# Mutations in a minibinder against a PepSY domain-containing protein

The target is a PepSY domain-containing protein.

Target sequence: MSRISTNELKEALKKATHSAREEARKNGVPAVYEENGEMVKEYPDGKKTKVVFTAEGRKEVAYHE

Starting binder sequence: SENKKLLETILKGIDKALGIIDMLFPPKMARQIKKKLRKFRKKVERVKKIDDPKEVVAVVMELINFRTPYAQIFIDENGRPVIRPN

Structure prediction before any mutation:
Amino acid sequence: MSRISTNELKEALKKATHSAREEARKNGVPAVYEENGEMVKEYPDGKKTKVVFTAEGRKEVAYHE
Amino acid sequence: SENKKLLETILKGIDKALGIIDMLFPPKMARQIKKKLRKFRKKVERVKKIDDPKEVVAVVMELINFRTPYAQIFIDENGRPVIRPN
Repeated sequence: MSRISTNELKEALKKATHSAREEARKNGVPAVYEENGEMVKEYPDGKKTKVVFTAEGRKEVAYHE
Repeated sequence: SENKKLLETILKGIDKALGIIDMLFPPKMARQIKKKLRKFRKKVERVKKIDDPKEVVAVVMELINFRTPYAQIFIDENGRPVIRPN
């Protein structure tokens, strides 16, 4: 247990975040994460928006993958 | 060390998450999430400084299981947060 490599730790983190996005979809809640340098909100139906911050507050705009 | 680099990446991810939380939650909820996340951040800093492999594994596993009352916060291997509201 105590002899886990750095690469194995990285894989565990990668799998945990992938699982977190899938679990959000399963539970009917959105998830917010970084994709292609942008902050993305993913809805349970698979739709994604780009989250942007303006003088008027937080907005969601079209996201093109 | 490679473990130190990974923990540095995790710290950057935590800092990104701290910046996002204010934008996603009402002030009262944001304060509680950030308090718990900042406490964990201090632990990651200490573990990075000591650089004991057993403690590194333990703190990464603690991150994977990290929960707050209002959200789950995950940090990937590249320092990218995923925030899942409860």

All structures and binding effects described here are computed predictions, not measurements.

## I20M

Q: What happens when I20, in the binder's first helix, becomes methionine?

A: Computed binding goes up. Isoleucine rests against only the target's M39, while the longer methionine also reaches V32 and Y33, and this wider coverage of the target's strands probably helps. Binder L24 also gains contact with target M39 and a backbone hydrogen bond to R58, and binder V82 trades target Y33 for R21. This mutant becomes the parent, the design on which further mutations are made.

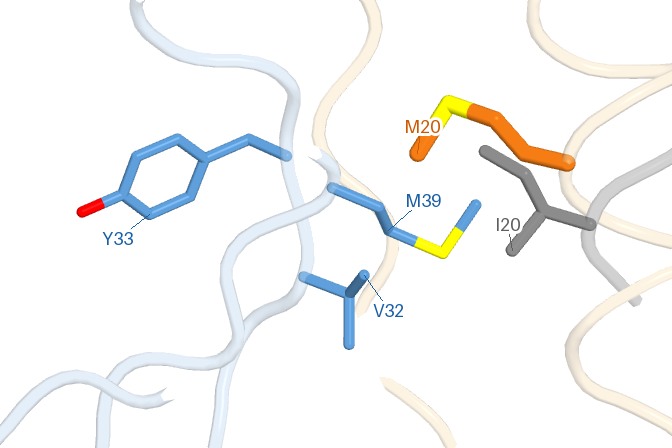
I20M is shown with the old side chain in gray, the new one in orange, and target residues V32, Y33 and M39 in blue. Each close-up shows one of several predicted models, with close polar atoms joined by dashes; the text counts only contacts that most of the models share.

## M20W

Q: How does tryptophan compare with methionine at binder position 20?

A: M20W raises computed binding. The large ring keeps the contacts with target V32, Y33 and M39 and adds E34, while binder V82 returns from target R21 to Y33. A broad, rigid side chain seems to cover this strand surface better than a flexible one. W20 is carried forward.

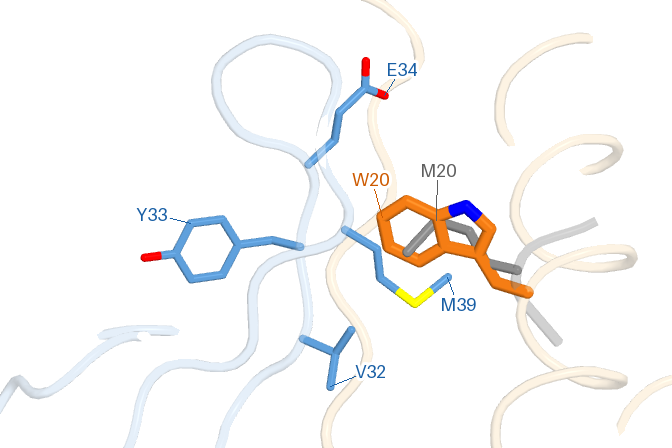
M20W is shown with target residues V32, Y33, E34 and M39.

## L6I

Q: What does L6I do near the start of the binder's first helix?

A: Computed binding hardly moves. Leucine meets T6, L9 and K10 on the target's helix, whereas isoleucine gives up T6 and reaches L13. Binder L63 meanwhile loses target L13, so the packing appears to be redistributed without net benefit. The parent keeps L6.

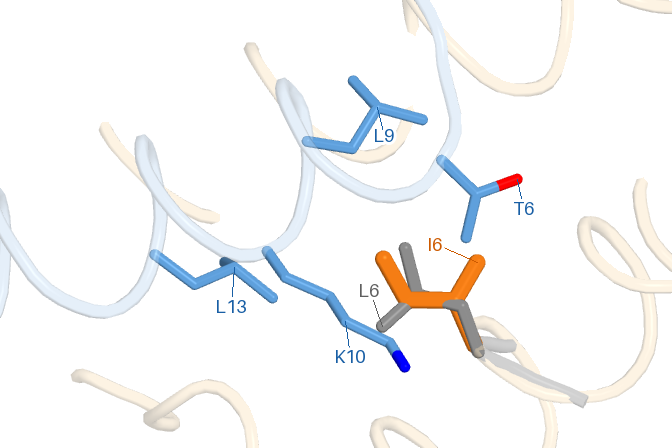
L6I is shown with target residues T6, L9, K10 and L13.

## V60Y

Q: What follows when V60, in the binder's third helix, becomes tyrosine?

A: Computed binding goes down. Valine lies against both L9 and L13 of the target, but tyrosine retains only L9, and binder L6 loses its own contact with that residue. The bulky ring probably fits poorly where the helices meet and disturbs the neighboring packing. V60 stays.

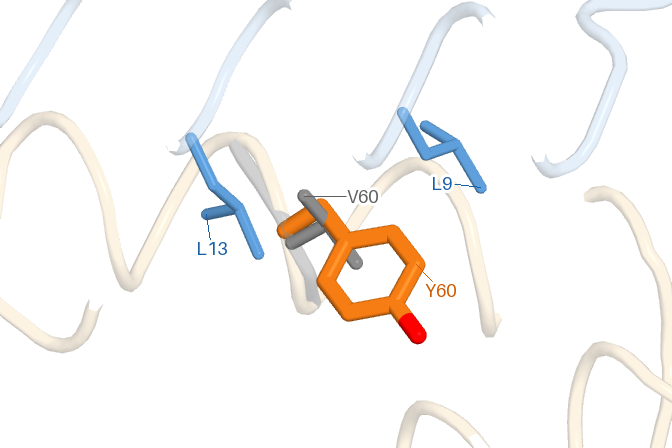
V60Y is shown with target residues L9 and L13.

## V82S

Q: How does a mutant with V82S in the binder's second strand fare?

A: It is level with the parent in computed binding. Valine sits against target T17 and Y33, while the small, polar serine only grazes these, R21 and V32. Binder L24 loses target V32, but binder P81 gains packing and a backbone hydrogen bond with target E34, which may offset the losses. V82 is retained.

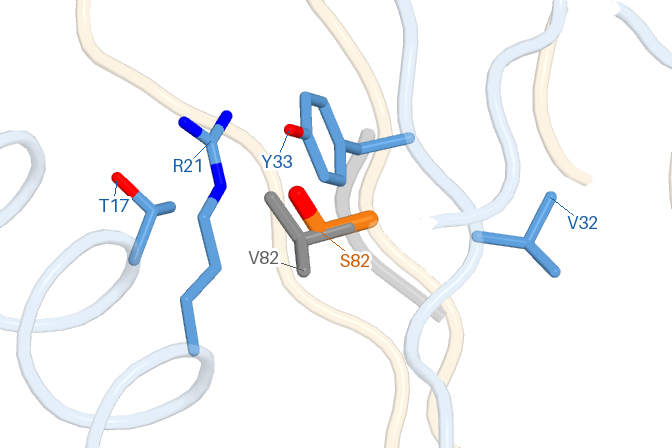
V82S is shown with target residues T17, R21, V32 and Y33.

## N3D

Q: What comes of adding a negative charge to the binder's first helix with N3D?

A: Computed binding is essentially unchanged. Aspartate preserves the hydrogen bond to target T6 and adds a salt bridge to R3, and binder V57 picks up target L9. A salt bridge near the chain ends may bring little because water competes for both charges. The mutation is not kept.

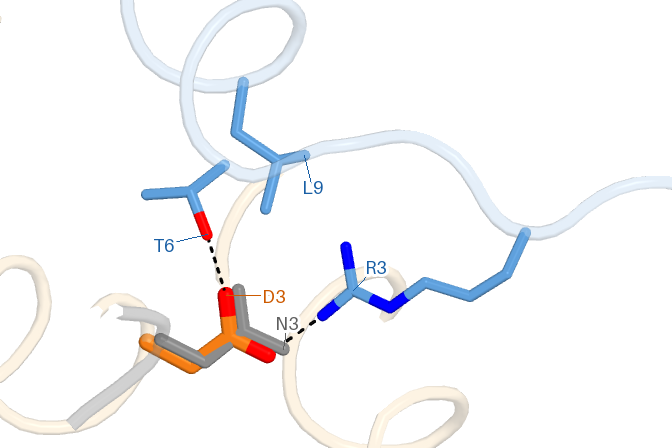
N3D is shown with target residues R3, T6 and L9.

## I83V

Q: What is the effect of shortening I83, in the binder's second strand, to valine?

A: I83V leaves computed binding about where it was. Either residue forms a backbone-to-backbone hydrogen bond with target V32, a link that does not involve the extra carbon of isoleucine. The parent keeps I83.

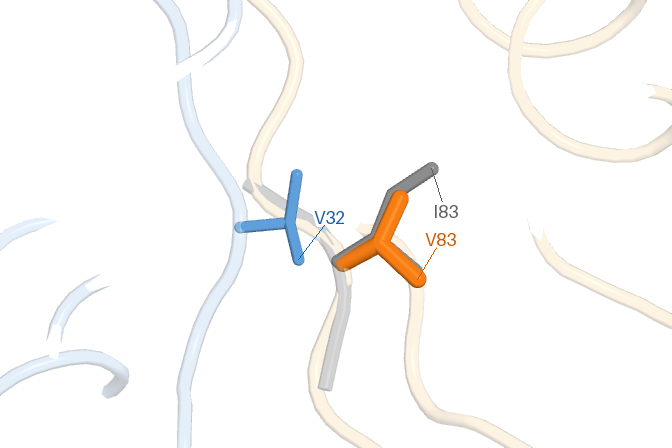
I83V is shown with target residue V32.

## R84V

Q: What happens when R84, in the same binder strand, becomes valine?

A: Computed binding rises. Arginine makes a salt bridge with target E23, hydrogen-bonds to the backbone of target A20 and touches A24. Valine keeps only the A24 contact, so the contacts alone do not explain the gain. Possibly valine's preference for strands helps, or holding a long, charged side chain in place costs more than its bonds return. V84 joins W20 in the parent.

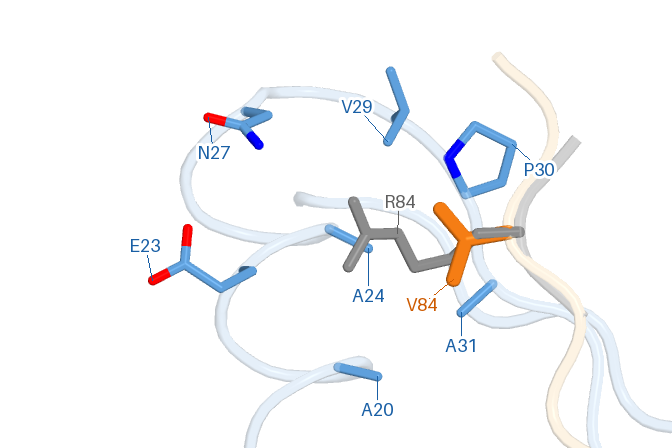
R84V is shown with target residues including A20, E23, A24 and V29.

## L6Q

Q: How does polar glutamine do in place of the binder's L6?

A: There is no clear shift in computed binding. Glutamine keeps target K10, loses T6 and L9 and gains L13, while binder L63 loses its contact with L13. The nonpolar stem of glutamine may supply enough packing to stand in for leucine. L6 remains.

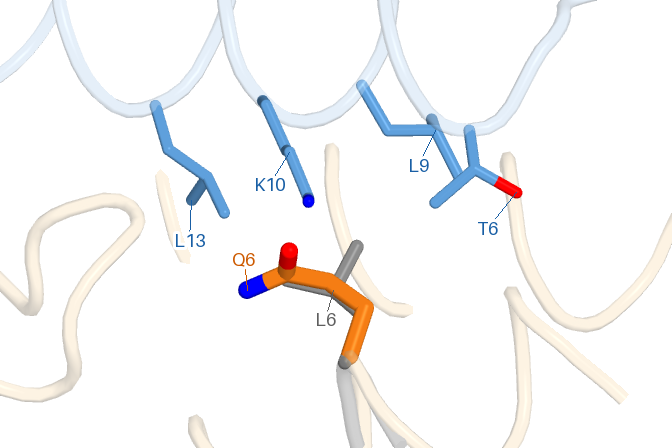
L6Q is shown with target residues T6, L9, K10 and L13.

## I83L

Q: What does moving the side-chain branch with I83L do in the binder's second strand?

A: Computed binding holds steady. The backbone hydrogen bond to target V32 survives, as it does with valine, suggesting that this position works mainly through its main chain. Elsewhere, binder L24 gains target M39, and binder M23 loses a backbone hydrogen bond to target R58. The parent is unchanged.

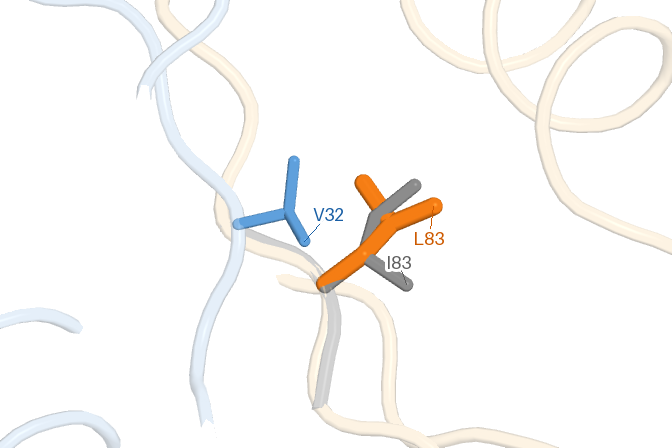
I83L is shown with target residue V32.

## V82M

Q: What results from lengthening the binder's strand residue V82 to methionine?

A: The mutant roughly matches the parent in computed binding. Methionine adds target A20 and R21 to the existing T17 and Y33 contacts, and binder P81 gains a backbone hydrogen bond with target E34. Since serine, valine and methionine fare alike, the extent of contact here seems to matter little. V82 stays.

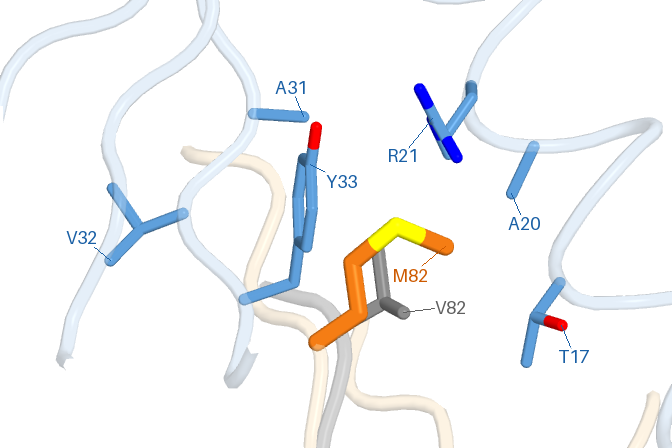
V82M is shown with target residues including T17, A20, R21 and Y33.

## W20I

Q: With V84 in place, what happens when the binder's W20 returns to isoleucine?

A: Computed binding drops sharply. Isoleucine holds on to target M39 but no longer reaches V32, Y33 or E34, and binder R80 also loses target E34. This supports the inference that broad coverage of the target's strands is what makes tryptophan valuable. The parent keeps W20.

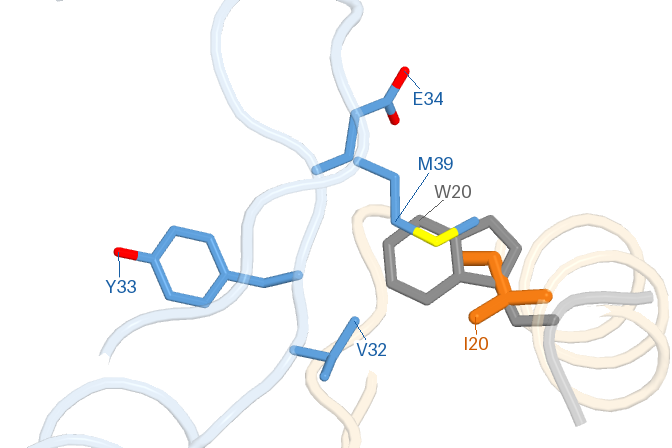
W20I is shown with target residues V32, Y33, E34 and M39.

## E77D

Q: How does the shorter acid of E77D do in the loop between the binder's strands?

A: It makes little difference to computed binding. Both acids lie against K10 and K14 on the target's helix, keeping a negative charge near these lysines, whose flexibility may absorb the change in length. Binder L24 also gains target M39. E77 is retained.

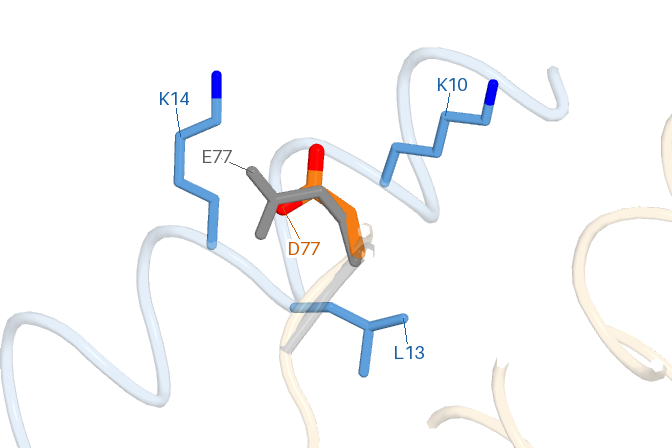
E77D is shown with target residues K10, L13 and K14.

## L63I

Q: What does L63I do in the binder's third helix?

A: Computed binding stays near the parent's. Leucine rests against target L13, whereas isoleucine only brushes it. The looser contact may be tolerated because binder I10, V60 and I64 also surround that target leucine. The mutation is not carried forward.

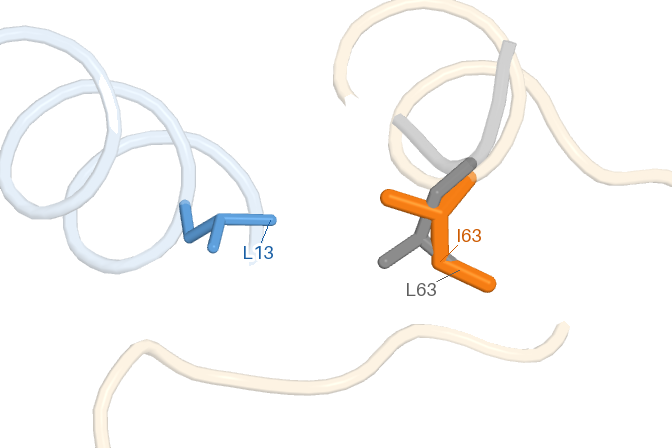
L63I is shown with target residue L13.

## L6F

Q: What is the effect of an aromatic ring at binder position 6, through L6F?

A: Computed binding moves neither clearly up nor down. Phenylalanine keeps target T6, L9 and K10 and adds L13, and binder L24 gains target M39. The position apparently accepts varied shapes, since isoleucine, glutamine and phenylalanine all do about as well as leucine. L6 stays.

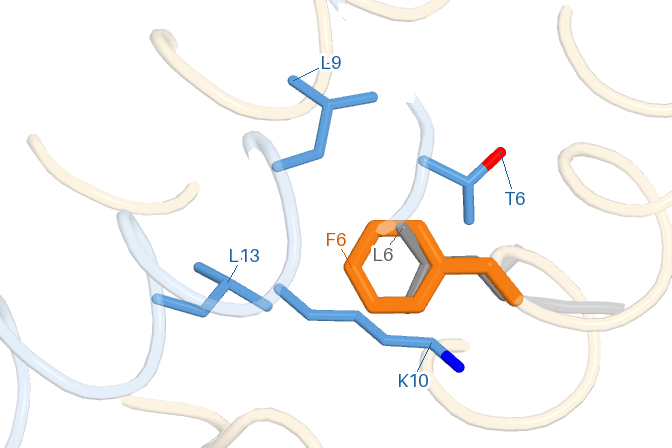
L6F is shown with target residues T6, L9, K10 and L13.

## E77Q

Q: What happens when E77Q removes a negative charge from the binder's loop?

A: No real change in computed binding follows. Glutamine lies against target K10 and K14 just as glutamate does. Together with E77D, this suggests that neither charge nor exact length is decisive here, despite the nearby lysines. The parent keeps E77.

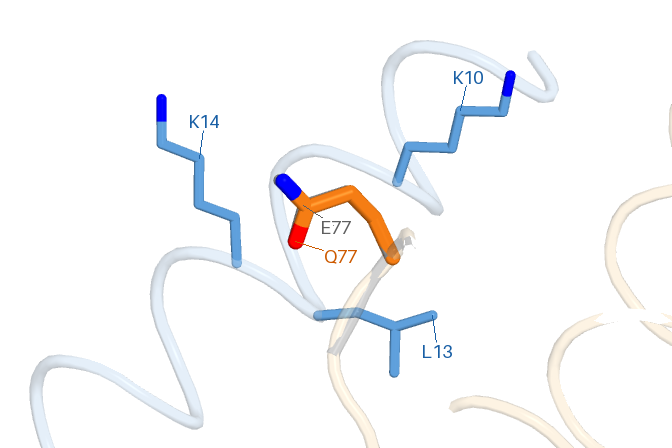
E77Q is shown with target residues K10, L13 and K14.

## M23I

Q: How does the mutant fare when M23, in the binder's first helix, becomes isoleucine?

A: Its computed binding is comparable to the parent's. Methionine touches target F53 and makes a backbone hydrogen bond to R58. Isoleucine lacks that bond but nestles against M39, F53 and R58, and binder L24 also reaches target M39. The added packing may balance the lost bond. M23 remains.

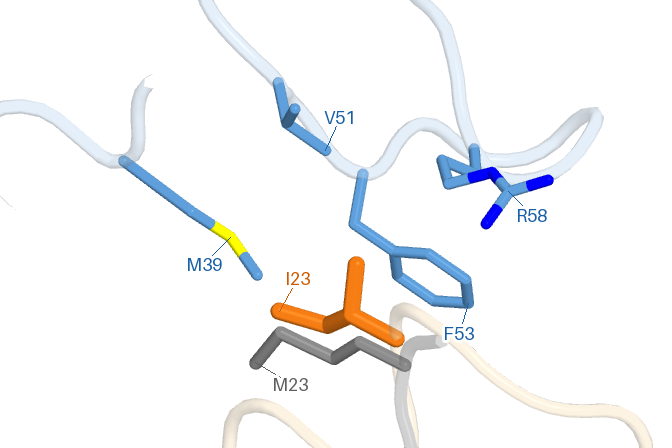
M23I is shown with target residues M39, V51, F53 and R58.

## K54L

Q: What comes of replacing K54, in the binder's third helix, with leucine?

A: Computed binding is much as before. Lysine has no lasting contact with the target, while leucine meets its M1 and S2. Chain ends are often mobile, which may be why this new contact brings no clear benefit. K54 is retained.

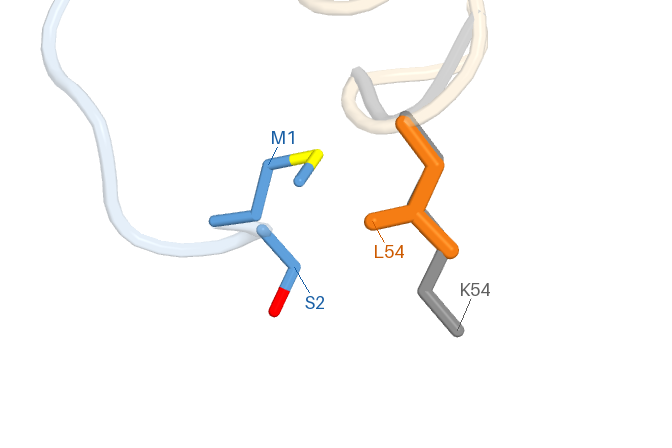
K54L is shown with target residues M1 and S2.

## I20W+R84V

The best design overall carries I20W+R84V relative to the starting binder. Its computed binding is far higher than that of the start, and its interface is predicted with confidence.

Final binder sequence: SENKKLLETILKGIDKALGWIDMLFPPKMARQIKKKLRKFRKKVERVKKIDDPKEVVAVVMELINFRTPYAQIFIDENGRPVIVPN

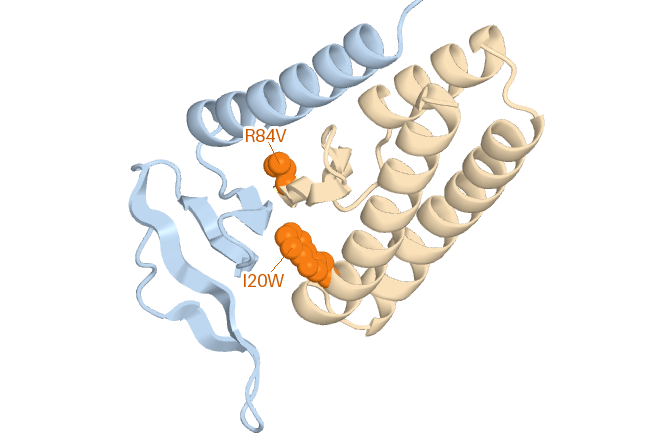
The whole final complex is shown with the target in pale blue, the binder in pale orange, and the side chains changed by I20W+R84V as orange spheres.

## What this target wants from a binder

The predictions favor a large aromatic side chain at binder position 20, spread across target V32, Y33, E34 and M39. Tryptophan ranks above methionine, and methionine above isoleucine. At binder position 84, beside target A24, they favor compact valine over arginine, even at the cost of a salt bridge. Next door, position 83 supplies a backbone hydrogen bond to target V32 whether it holds isoleucine, valine or leucine.

Along the target's helix, nonpolar binder residues I10, V60, L63 and I64 gather around target L13, and position 60 is predicted to do better with small valine than with tyrosine. Binder I10 and I64 are not varied, so their importance is inferred from contacts alone. Binder positions 3, 6, 23, 54, 63, 77 and 82 tolerate the substitutions tried without gaining from them.

The predictions argue against shrinking the binder's W20, crowding position 60 with a bulky ring, or assuming that an extra contact or charge pair will by itself raise computed binding.